# A nanobody against the tellurite resistance protein TerB

The target was the tellurite resistance protein TerB from Alphaproteobacteria, or possibly one domain of it. The site was a mostly helical surface mixing nonpolar and charged side chains, and the binder was a 115-residue nanobody. All structures and binding outcomes here came from computation, and none was measured.

Target sequence: MHPHHLALIYTMVLMSAADSEMSDAELATLGKIVRTWPVFRDFDREHLTEAAQDCAGLLQAEEGLETTVQRIDQDLPERLHETAYALACEIAAADGSAGLEEMRLLEILRDRLRIPRLSAAAIEHATRVRHLTA

Starting nanobody: QVQLVESGGGLVQAGGSLRLSCAASGFTIDDSLSAWYRQAPGKEREWVAAISNELDGTKYADSVKGRFTISRDNAKNTVYLQMNSLKPEDTAVYYCYVYSGSDYWGQGTQVTVSA

In silico complex, binder last:
């Protein structure tokens, strides 16, 4: 498994499990993203459940949030930092009424992955409009 | 260096209104996560309202929904909390919070709601 795939899966798990354990529905959502986003084109999808569960276990450990964010930063090439932020925004949009913890996690990721403010705003705007309904 | 200065607290009768302000210096607020917390005597500090980026928008604790409104004026680099229909249980010290690479807190402003 490539380190950047694992880092992107960790990003999605972090946003999904901000205040609860991973459910089957949340894993199905991760599966849809992995199936459709080009950055996962060469990812072996049979390993998705194991990778997601390993990350959820990491988050439950002492200092789990800091460890997870550090792993994402270390294993993710800089050219994919904005892709990771876009995935985080997609999860935030799909969950509906996010709590304060989800809002804070998105800010932490933006800061720790060094996303320029204009790039972050463009990604946030595009995500919002993509989820609009008539 | 980030500084947050709250103002607008005071004594008000139940049913009244107050508007709290939190002026930031040392950085531009823009769409950074800003929030209001409160702490009543003998209780833990609790979250009240938050305002963030375009995607996350605004959020409120259930106890204040429909009565309190958080807003931001980027030209004045200031976050506001409009508090309407105040109740005695809203009596607390109100704190401004901003996340900007770190957690930053204001000094607090007292709100007292008399019956």
């Amino acid at each position: 498994m490539h380190p950047h795939h694992l880092a992107l899966i960790y990003t999605m798990v972090l946003m999904s499990a901000a205040d609860s354990e991973m459910s089957d529905a949340e894993l199905a959502t991760l599966g849809k993203i992995v199936r459709t986003w080009p950055v996962f084109r060469d990812f072996d999808r049979e390993h998705l459940t194991e990778a997601a569960q390993d990350c959820a276990g990491l988050l439950q450990a002492e200092e789990g949030l800091e460890t997870t964010v550090q792993r994402i930063d270390q294993d993710l090439p800089e050219r994919l930092h904005e892709t990771a932020y876009a995935l985080a925004c997609e999860i935030a949009a799909a969950d509906g009424s996010a709590g304060l913890e989800e809002m804070r996690l998105l800010e932490i990721l933006r800061d720790r992955l060094r996303i320029p403010r204009l790039s972050a705003a463009a990604i946030e705007h595009a995500t919002r409009v993509r989820h609009l309904t008539a | 260096q980030v500084q947050l200065v709250e103002s607008g607290g005071g004594l008000v009768q139940a049913g009244g209104s107050l508007r709290l302000s939190c002026a930031a210096s040392g950085f531009t607020i823009d769409d950074s996560l800003s929030a209001w917390y409160r702490q009543a005597p003998g209780k833990e500090r609790e979250w009240v309202a938050a305002i963030s980026n375009e995607l996350d928008g605004t959020k409120y604790a259930d106890s204040v929904k429909g009565r309190f409104t958080i807003s931001r004026d980027n030209a004045k680099n200031t976050v506001y909390l409009q508090m309407n229909s105040l109740k005695p249980e809203d009596t607390a010290v109100y704190y401004c919070y901003v996340y900007s690479g770190s957690d930053y807190w204001g000094q607090g402003t007292q709100v007292t709601v008399s019956a």

Numbering runs sequentially along each chain, without an antibody scheme. Each variant was compared with the baseline, the best design up to that point.

At the start, the binder's first loop, CDR1, met target Leu100, Met103, Arg104, Glu107 and Arg117. CDR2 reached from target Met103 to Glu124, His125 and Arg128, while CDR3 met target Arg104, Glu107 and Ile108.

## Polar side chains of CDR1 and CDR2

With asparagine in place of the binder's Asp31, the interface was predicted to bind worse. Aspartate had formed a salt bridge with target Arg117, though it also lay near the like charge of target Glu124. The neutral amide only grazed the target, so losing the bridge probably cost more than relieving the repulsion gained.

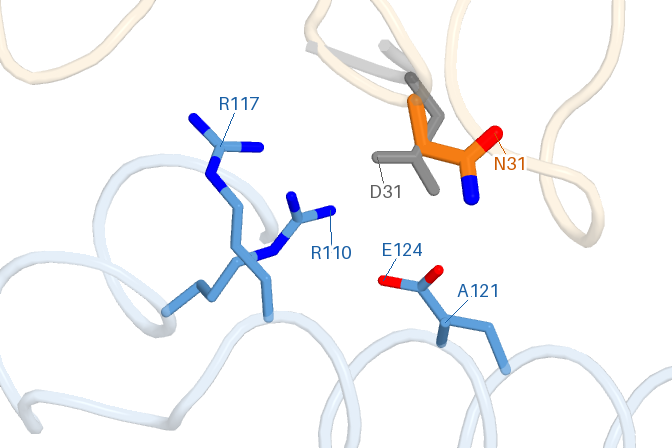
Asparagine in place of Asp31 near target Arg110, Arg117, Ala121 and Glu124, with the old side chain gray, the new one orange and the target blue. Each close-up shows one of several predicted models, with close polar atoms joined by dashes; the description keeps to bonds found in a majority of the models.

Methionine in place of the binder's Lys59 greatly weakened the modelled association. Lysine had rested against target Ala98 and Met103. Methionine might seem suited to those nonpolar neighbours, but the variant could not be placed reliably on the target, leaving no contacts to explain the result.

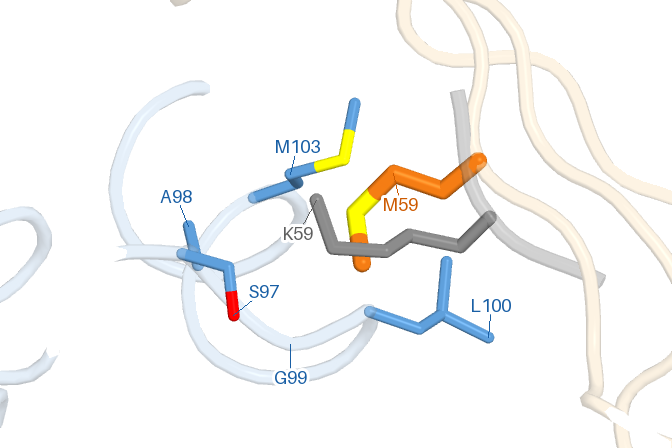
Methionine in place of Lys59, with target Ala98, Leu100 and Met103.

Tyrosine in place of the binder's Asp30 loosened predicted binding. Aspartate had only brushed target Arg117, and tyrosine found no lasting partner. The cost may have arisen elsewhere, since binder Leu33 and Ser52 lost their hydrogen bonds to target Glu107, and binder Glu54 came close to that same acid.

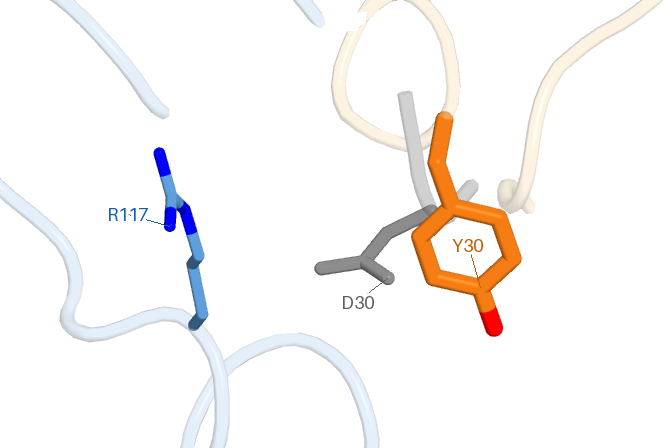
Tyrosine in place of Asp30, with target Arg117.

The modelled complex with arginine in place of the binder's Ser32 was likely tighter, and it became the baseline. Serine had hydrogen-bonded to target Arg117, whereas arginine made only glancing contact with target Glu107. A positive charge near that acid was plausibly helpful, although so light a contact explained little.

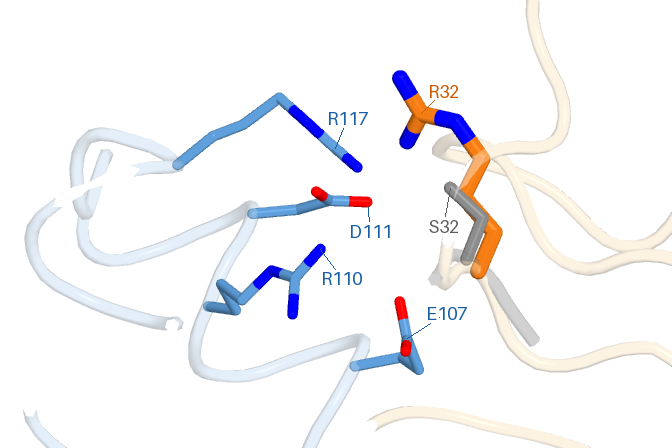
Arginine in place of Ser32, with target Glu107, Arg110, Asp111 and Arg117.

The next variant combined asparagine in place of both Asp30 and Asp31 with aspartate in place of the binder's Ser100. Calculations indicated that the set favored complex formation, and all three were carried forward. In the arginine-bearing baseline, both aspartates had formed salt bridges with target Arg117, and Asp31 another with target Arg110. Now Asn31 hydrogen-bonded to target Glu124, formerly an unfavorable neighbour, and through backbone to target Arg110. Binder positions 30 and 100 were left without steady contacts. No single replacement could take the credit, but Asn31 had been unfavorable alone in the starting design, which suggested that its value depended on context.

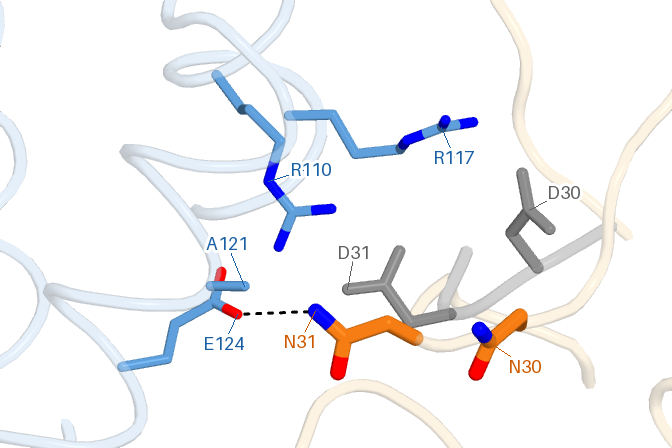
Asparagine in place of Asp30 and Asp31, with target Arg110, Arg117, Ala121 and Glu124.

## The middle of CDR2

For the variant with threonine in place of the binder's Glu54, predicted binding was much worse. Glutamate had lain against target His125 and Arg128, forming a hydrogen bond with the first and a salt bridge with the second. Threonine, short and uncharged, touched target Glu124 instead, and binder Asn31 lost its hydrogen bond there. The position seemed to need both reach and negative charge.

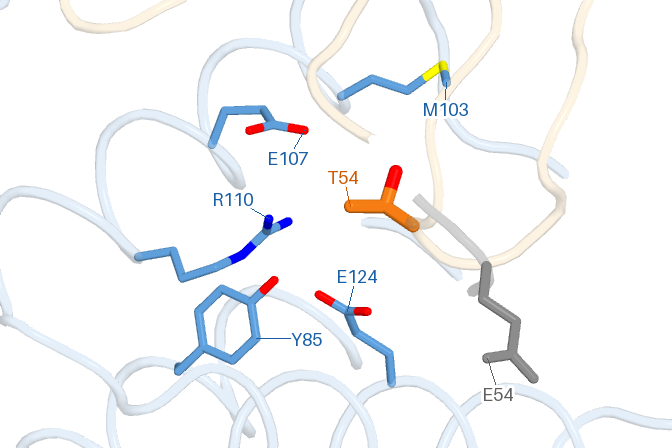
Threonine in place of Glu54, with the old binder laid onto the new pose and target Tyr85, Met103, Glu107, Arg110 and Glu124 drawn.

Leucine in place of the binder's Asp56 strengthened the computed association and joined the baseline. Aspartate had pressed a charged group against target Met103. Leucine kept that neighbour and added target Ala98 and Leu106, probably a better match because it covered a nonpolar patch without a charge to strip of water. Elsewhere, binder Arg32 settled against target Glu107, and binder Asn53 gained a hydrogen bond to target Glu124.

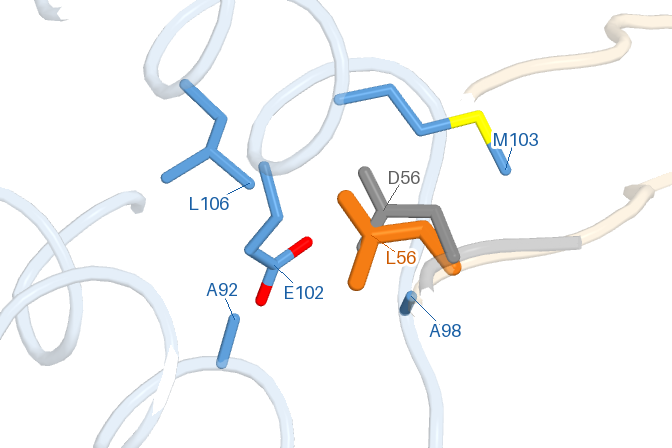
Leucine in place of Asp56, with target Ala92, Ala98, Glu102, Met103 and Leu106.

## CDR1 and its neighbouring loops

Engineered into this baseline, leucine in place of the binder's Asn31 loosened modelled binding. Asparagine had hydrogen-bonded to target Glu124, which a hydrocarbon side chain cannot do, and leucine held no stable contact. The backbone hydrogen bond between binder Leu33 and target Glu107 also disappeared, suggesting that the disturbance spread along the loop.

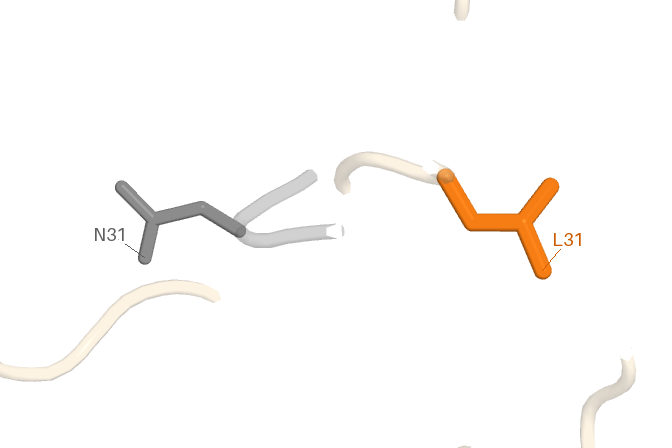
Leucine in place of Asn31, with the old binder laid onto the new pose and no target residue near enough to be drawn.

Another variant carried asparagine in place of the binder's Leu33, leucine in place of Glu54 and serine in place of Gly101. Its predicted complex was likely far looser. Asn33 made new hydrogen bonds to target Met103 and Glu107 but gave up leucine's packing against target Leu100 and Arg104. Leu54 lost the hydrogen bond to target His125 and the salt bridge to target Arg128, while Ser101, like glycine, scarcely reached target Asp111. Either of the first two could have been costly, but their effects were not separated.

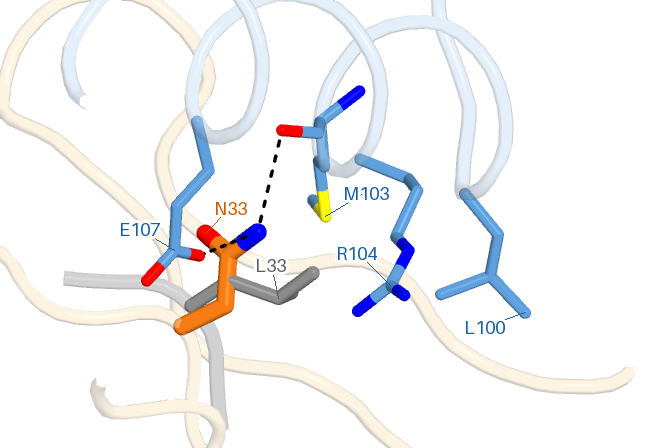
Asparagine in place of Leu33, with target Leu100, Met103, Arg104 and Glu107.

Calculations indicated that serine in place of the binder's Arg32, a return to the starting residue, disfavored complex formation. In this baseline, arginine had lain along target Glu107 and formed a salt bridge with it, despite the nearby positive charge of target Arg110. Serine recovered its hydrogen bond to target Arg117, but that apparently did not compensate. Arginine had now been preferred in two different backgrounds.

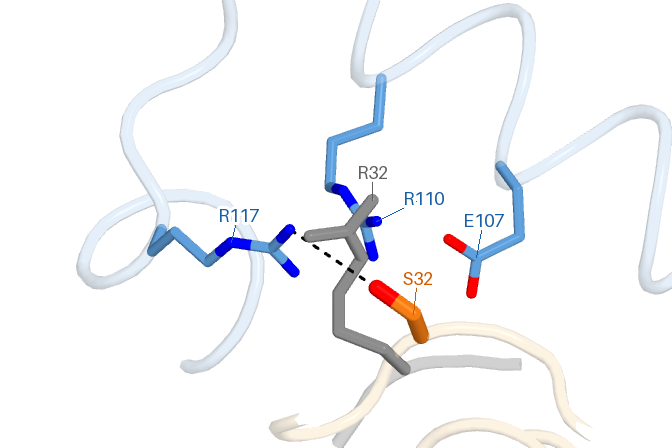
Serine in place of Arg32, with target Glu107, Arg110 and Arg117.

With alanine in place of the binder's Asn31, the interface was expected to bind worse. The hydrogen bond to target Glu124 vanished, and the methyl group merely skimmed target Glu107. Since both small and large nonpolar residues had fallen short here, the missing amide was a likelier cause than size.

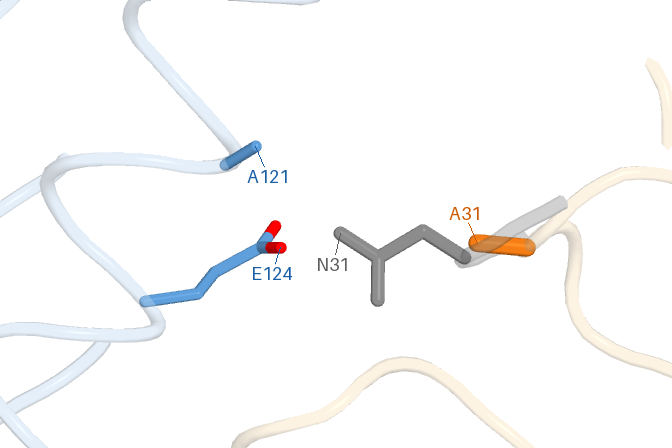
Alanine in place of Asn31, with target Ala121 and Glu124.

## Around the nonpolar contacts

Tyrosine in place of the binder's Thr58 did not appreciably alter the predicted association, and the baseline kept threonine. Both side chains lay at the fringe of target Met103. The larger ring apparently found room but nothing useful to hold.

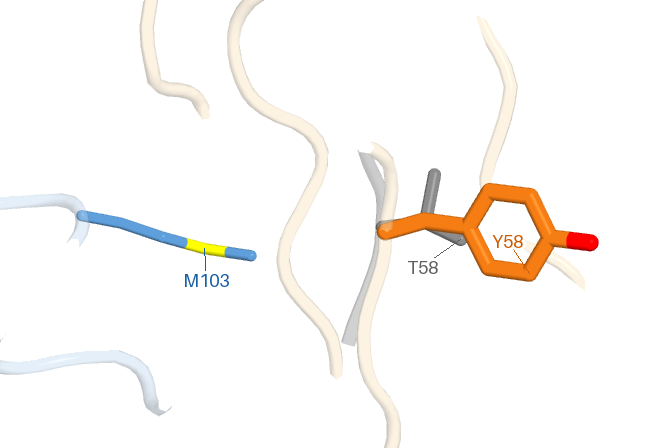
Tyrosine in place of Thr58, with target Met103.

Histidine in place of the binder's Leu55 sharply loosened computed binding. Leucine had nestled among target Cys89, Glu124, Thr127 and Arg128, where even charged residues offer hydrocarbon stems to pack against. Histidine sat instead by target Ala121, Glu124 and His125, hydrogen-bonding to the last. The flat, polar ring seemed a poor fit for leucine's recess, and binder Asn31 also lost its bond to target Glu124.

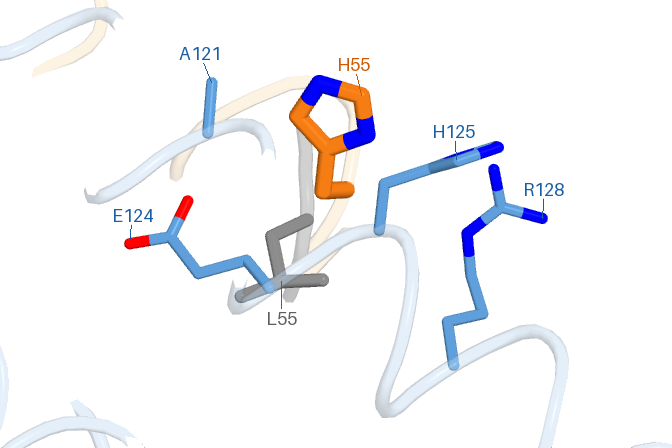
Histidine in place of Leu55, with the old binder laid onto the new pose and target Ala121, Glu124, His125 and Arg128 drawn.

With valine in place of the binder's Leu33, aspartate in place of Tyr97 and leucine in place of Gly101, the modelled complex was likely much looser. The shorter valine no longer packed against target Leu100 or Arg104. Asp97 lost tyrosine's hydrogen bond to target Arg104, and the salt bridge from binder Asp103 to that arginine also broke. Leu101 made no persistent contact. The loss of grip around target Arg104 was a plausible cause, though no one replacement could be blamed.

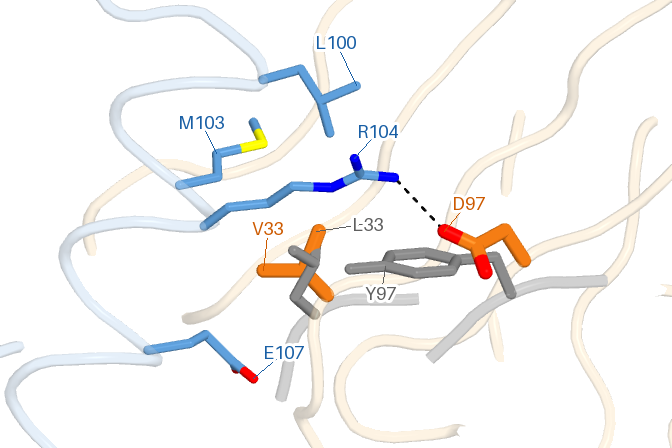
Valine in place of Leu33 and aspartate in place of Tyr97, with target Leu100, Met103, Arg104 and Glu107.

Calculations indicated that phenylalanine in place of the binder's Leu56 strongly disfavored complex formation. The ring kept leucine's partners, target Ala98, Met103 and Leu106, and added target Ala92. However, binder Ser52 came away from target Met103, and binder Glu54 lost its hydrogen bond to target His125. The extra bulk may have displaced the rest of the loop.

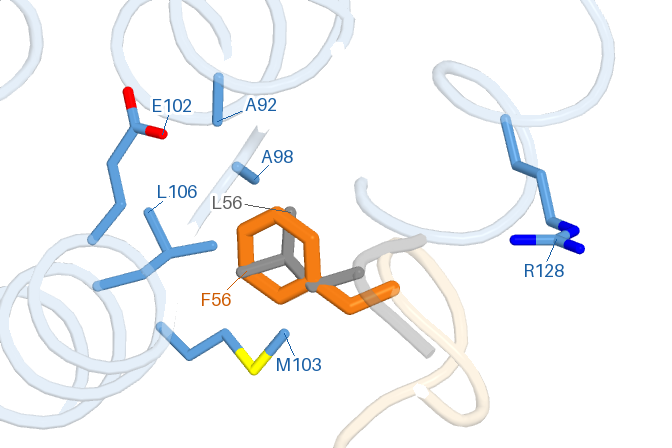
Phenylalanine in place of Leu56, with target Ala92, Ala98, Glu102, Met103, Leu106 and Arg128.

For the variant with asparagine in place of the binder's Leu33, tryptophan in place of Leu55 and tyrosine in place of Leu56, predicted binding was far worse. All three leucines had been packed against the target, and without them no dependable arrangement of the complex emerged. Their individual contributions could not be read from this result.

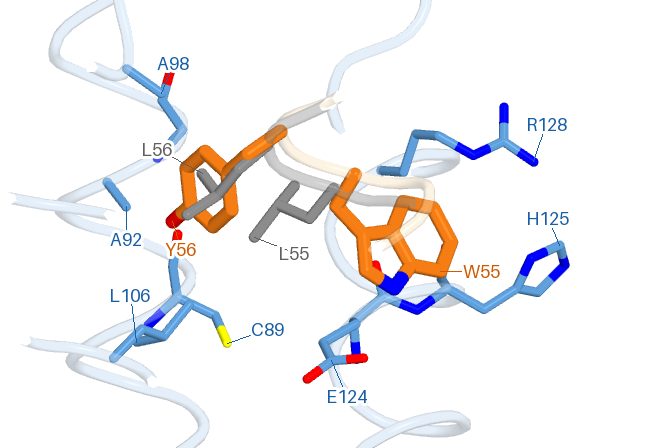
Tryptophan in place of Leu55 and tyrosine in place of Leu56, laid onto the earlier design's pose, with target residues including Cys89, Ala98, Leu106 and Arg128.

Tyrosine in place of the binder's Leu56, on its own, weakened the modelled association. It covered the same residues as phenylalanine and also packed against and hydrogen-bonded to target Glu102. That bond may explain why the penalty was smaller. Binder Ser52 again left target Met103, consistent with an aromatic ring being too bulky here.

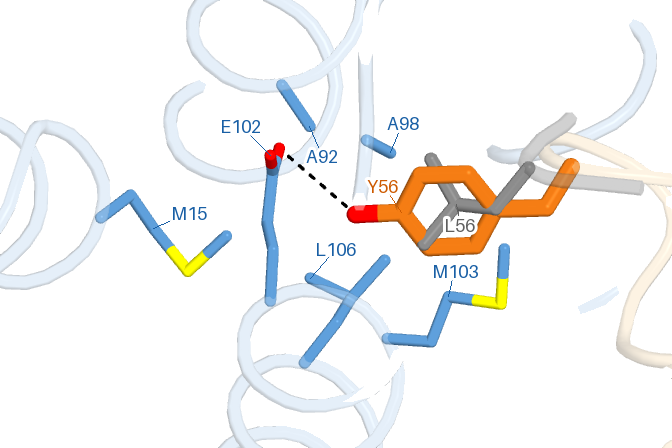
Tyrosine in place of Leu56, with target Met15, Ala92, Ala98, Glu102, Met103 and Leu106.

Isoleucine in place of the binder's Leu33 greatly loosened predicted binding. It kept contact with target Met103, Arg104 and Glu107, including the backbone hydrogen bond, but missed target Leu100, as asparagine and valine had. Binder Leu56 also lost target Ala98. Isoleucine matches leucine in size but branches nearer the backbone, so shape probably mattered, although these modest changes did not fully explain so large a penalty.

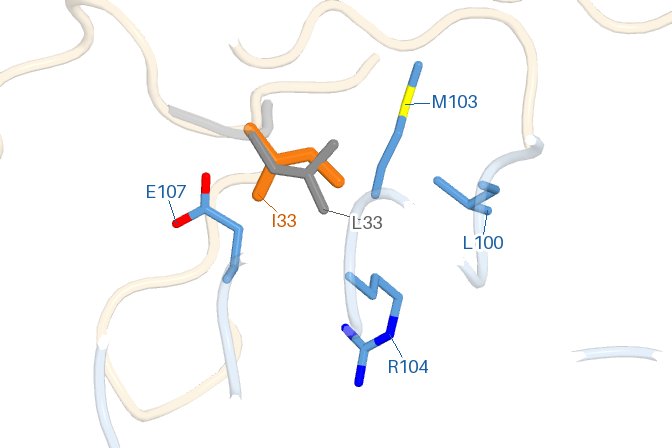
Isoleucine in place of Leu33, with target Leu100, Met103, Arg104 and Glu107.

## The whole interface

The best design was the baseline established by leucine in place of Asp56. It differed from the starting nanobody by Asn30, Asn31, Arg32, Leu56 and Asp100. It was predicted to bind far better than the start, with a confidently modelled interface.

Final nanobody: QVQLVESGGGLVQAGGSLRLSCAASGFTINNRLSAWYRQAPGKEREWVAAISNELLGTKYADSVKGRFTISRDNAKNTVYLQMNSLKPEDTAVYYCYVYDGSDYWGQGTQVTVSA

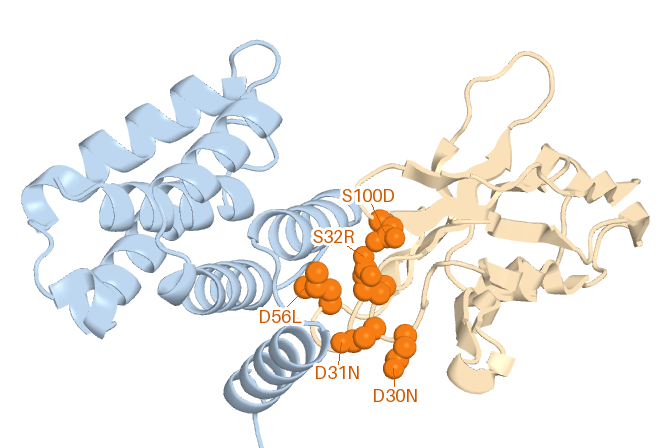
The final complex, with the target pale blue, the binder pale orange and the side chains that differ from the start as orange spheres.

The predictions favored a binder built around three leucines. Binder Leu33 spanned target Leu100, Met103, Arg104 and Glu107, Leu55 fitted between target Cys89, Thr127 and Arg128, and Leu56 covered target Ala98, Met103 and Leu106.

Around them, the predictions favored matched polar groups: an amide at binder position 31 for target Glu124, given the accompanying replacements, arginine at 32 for target Glu107, and glutamate at 54 for target His125 and Arg128. Binder Tyr97 and Asp103 held target Arg104, with binder Trp47 and Tyr99 adding packing, though none was tested alone. Lysine was preferred to methionine at binder position 59 for unclear reasons, while position 58 tolerated tyrosine.

The binder features to avoid, by these predictions, were nonpolar residues at 31, isoleucine at 33, threonine at 54, histidine at 55, and aspartate or an aromatic ring at 56. On this surface, an added contact seemed to help only when the side chain's shape let its neighbours keep their hold.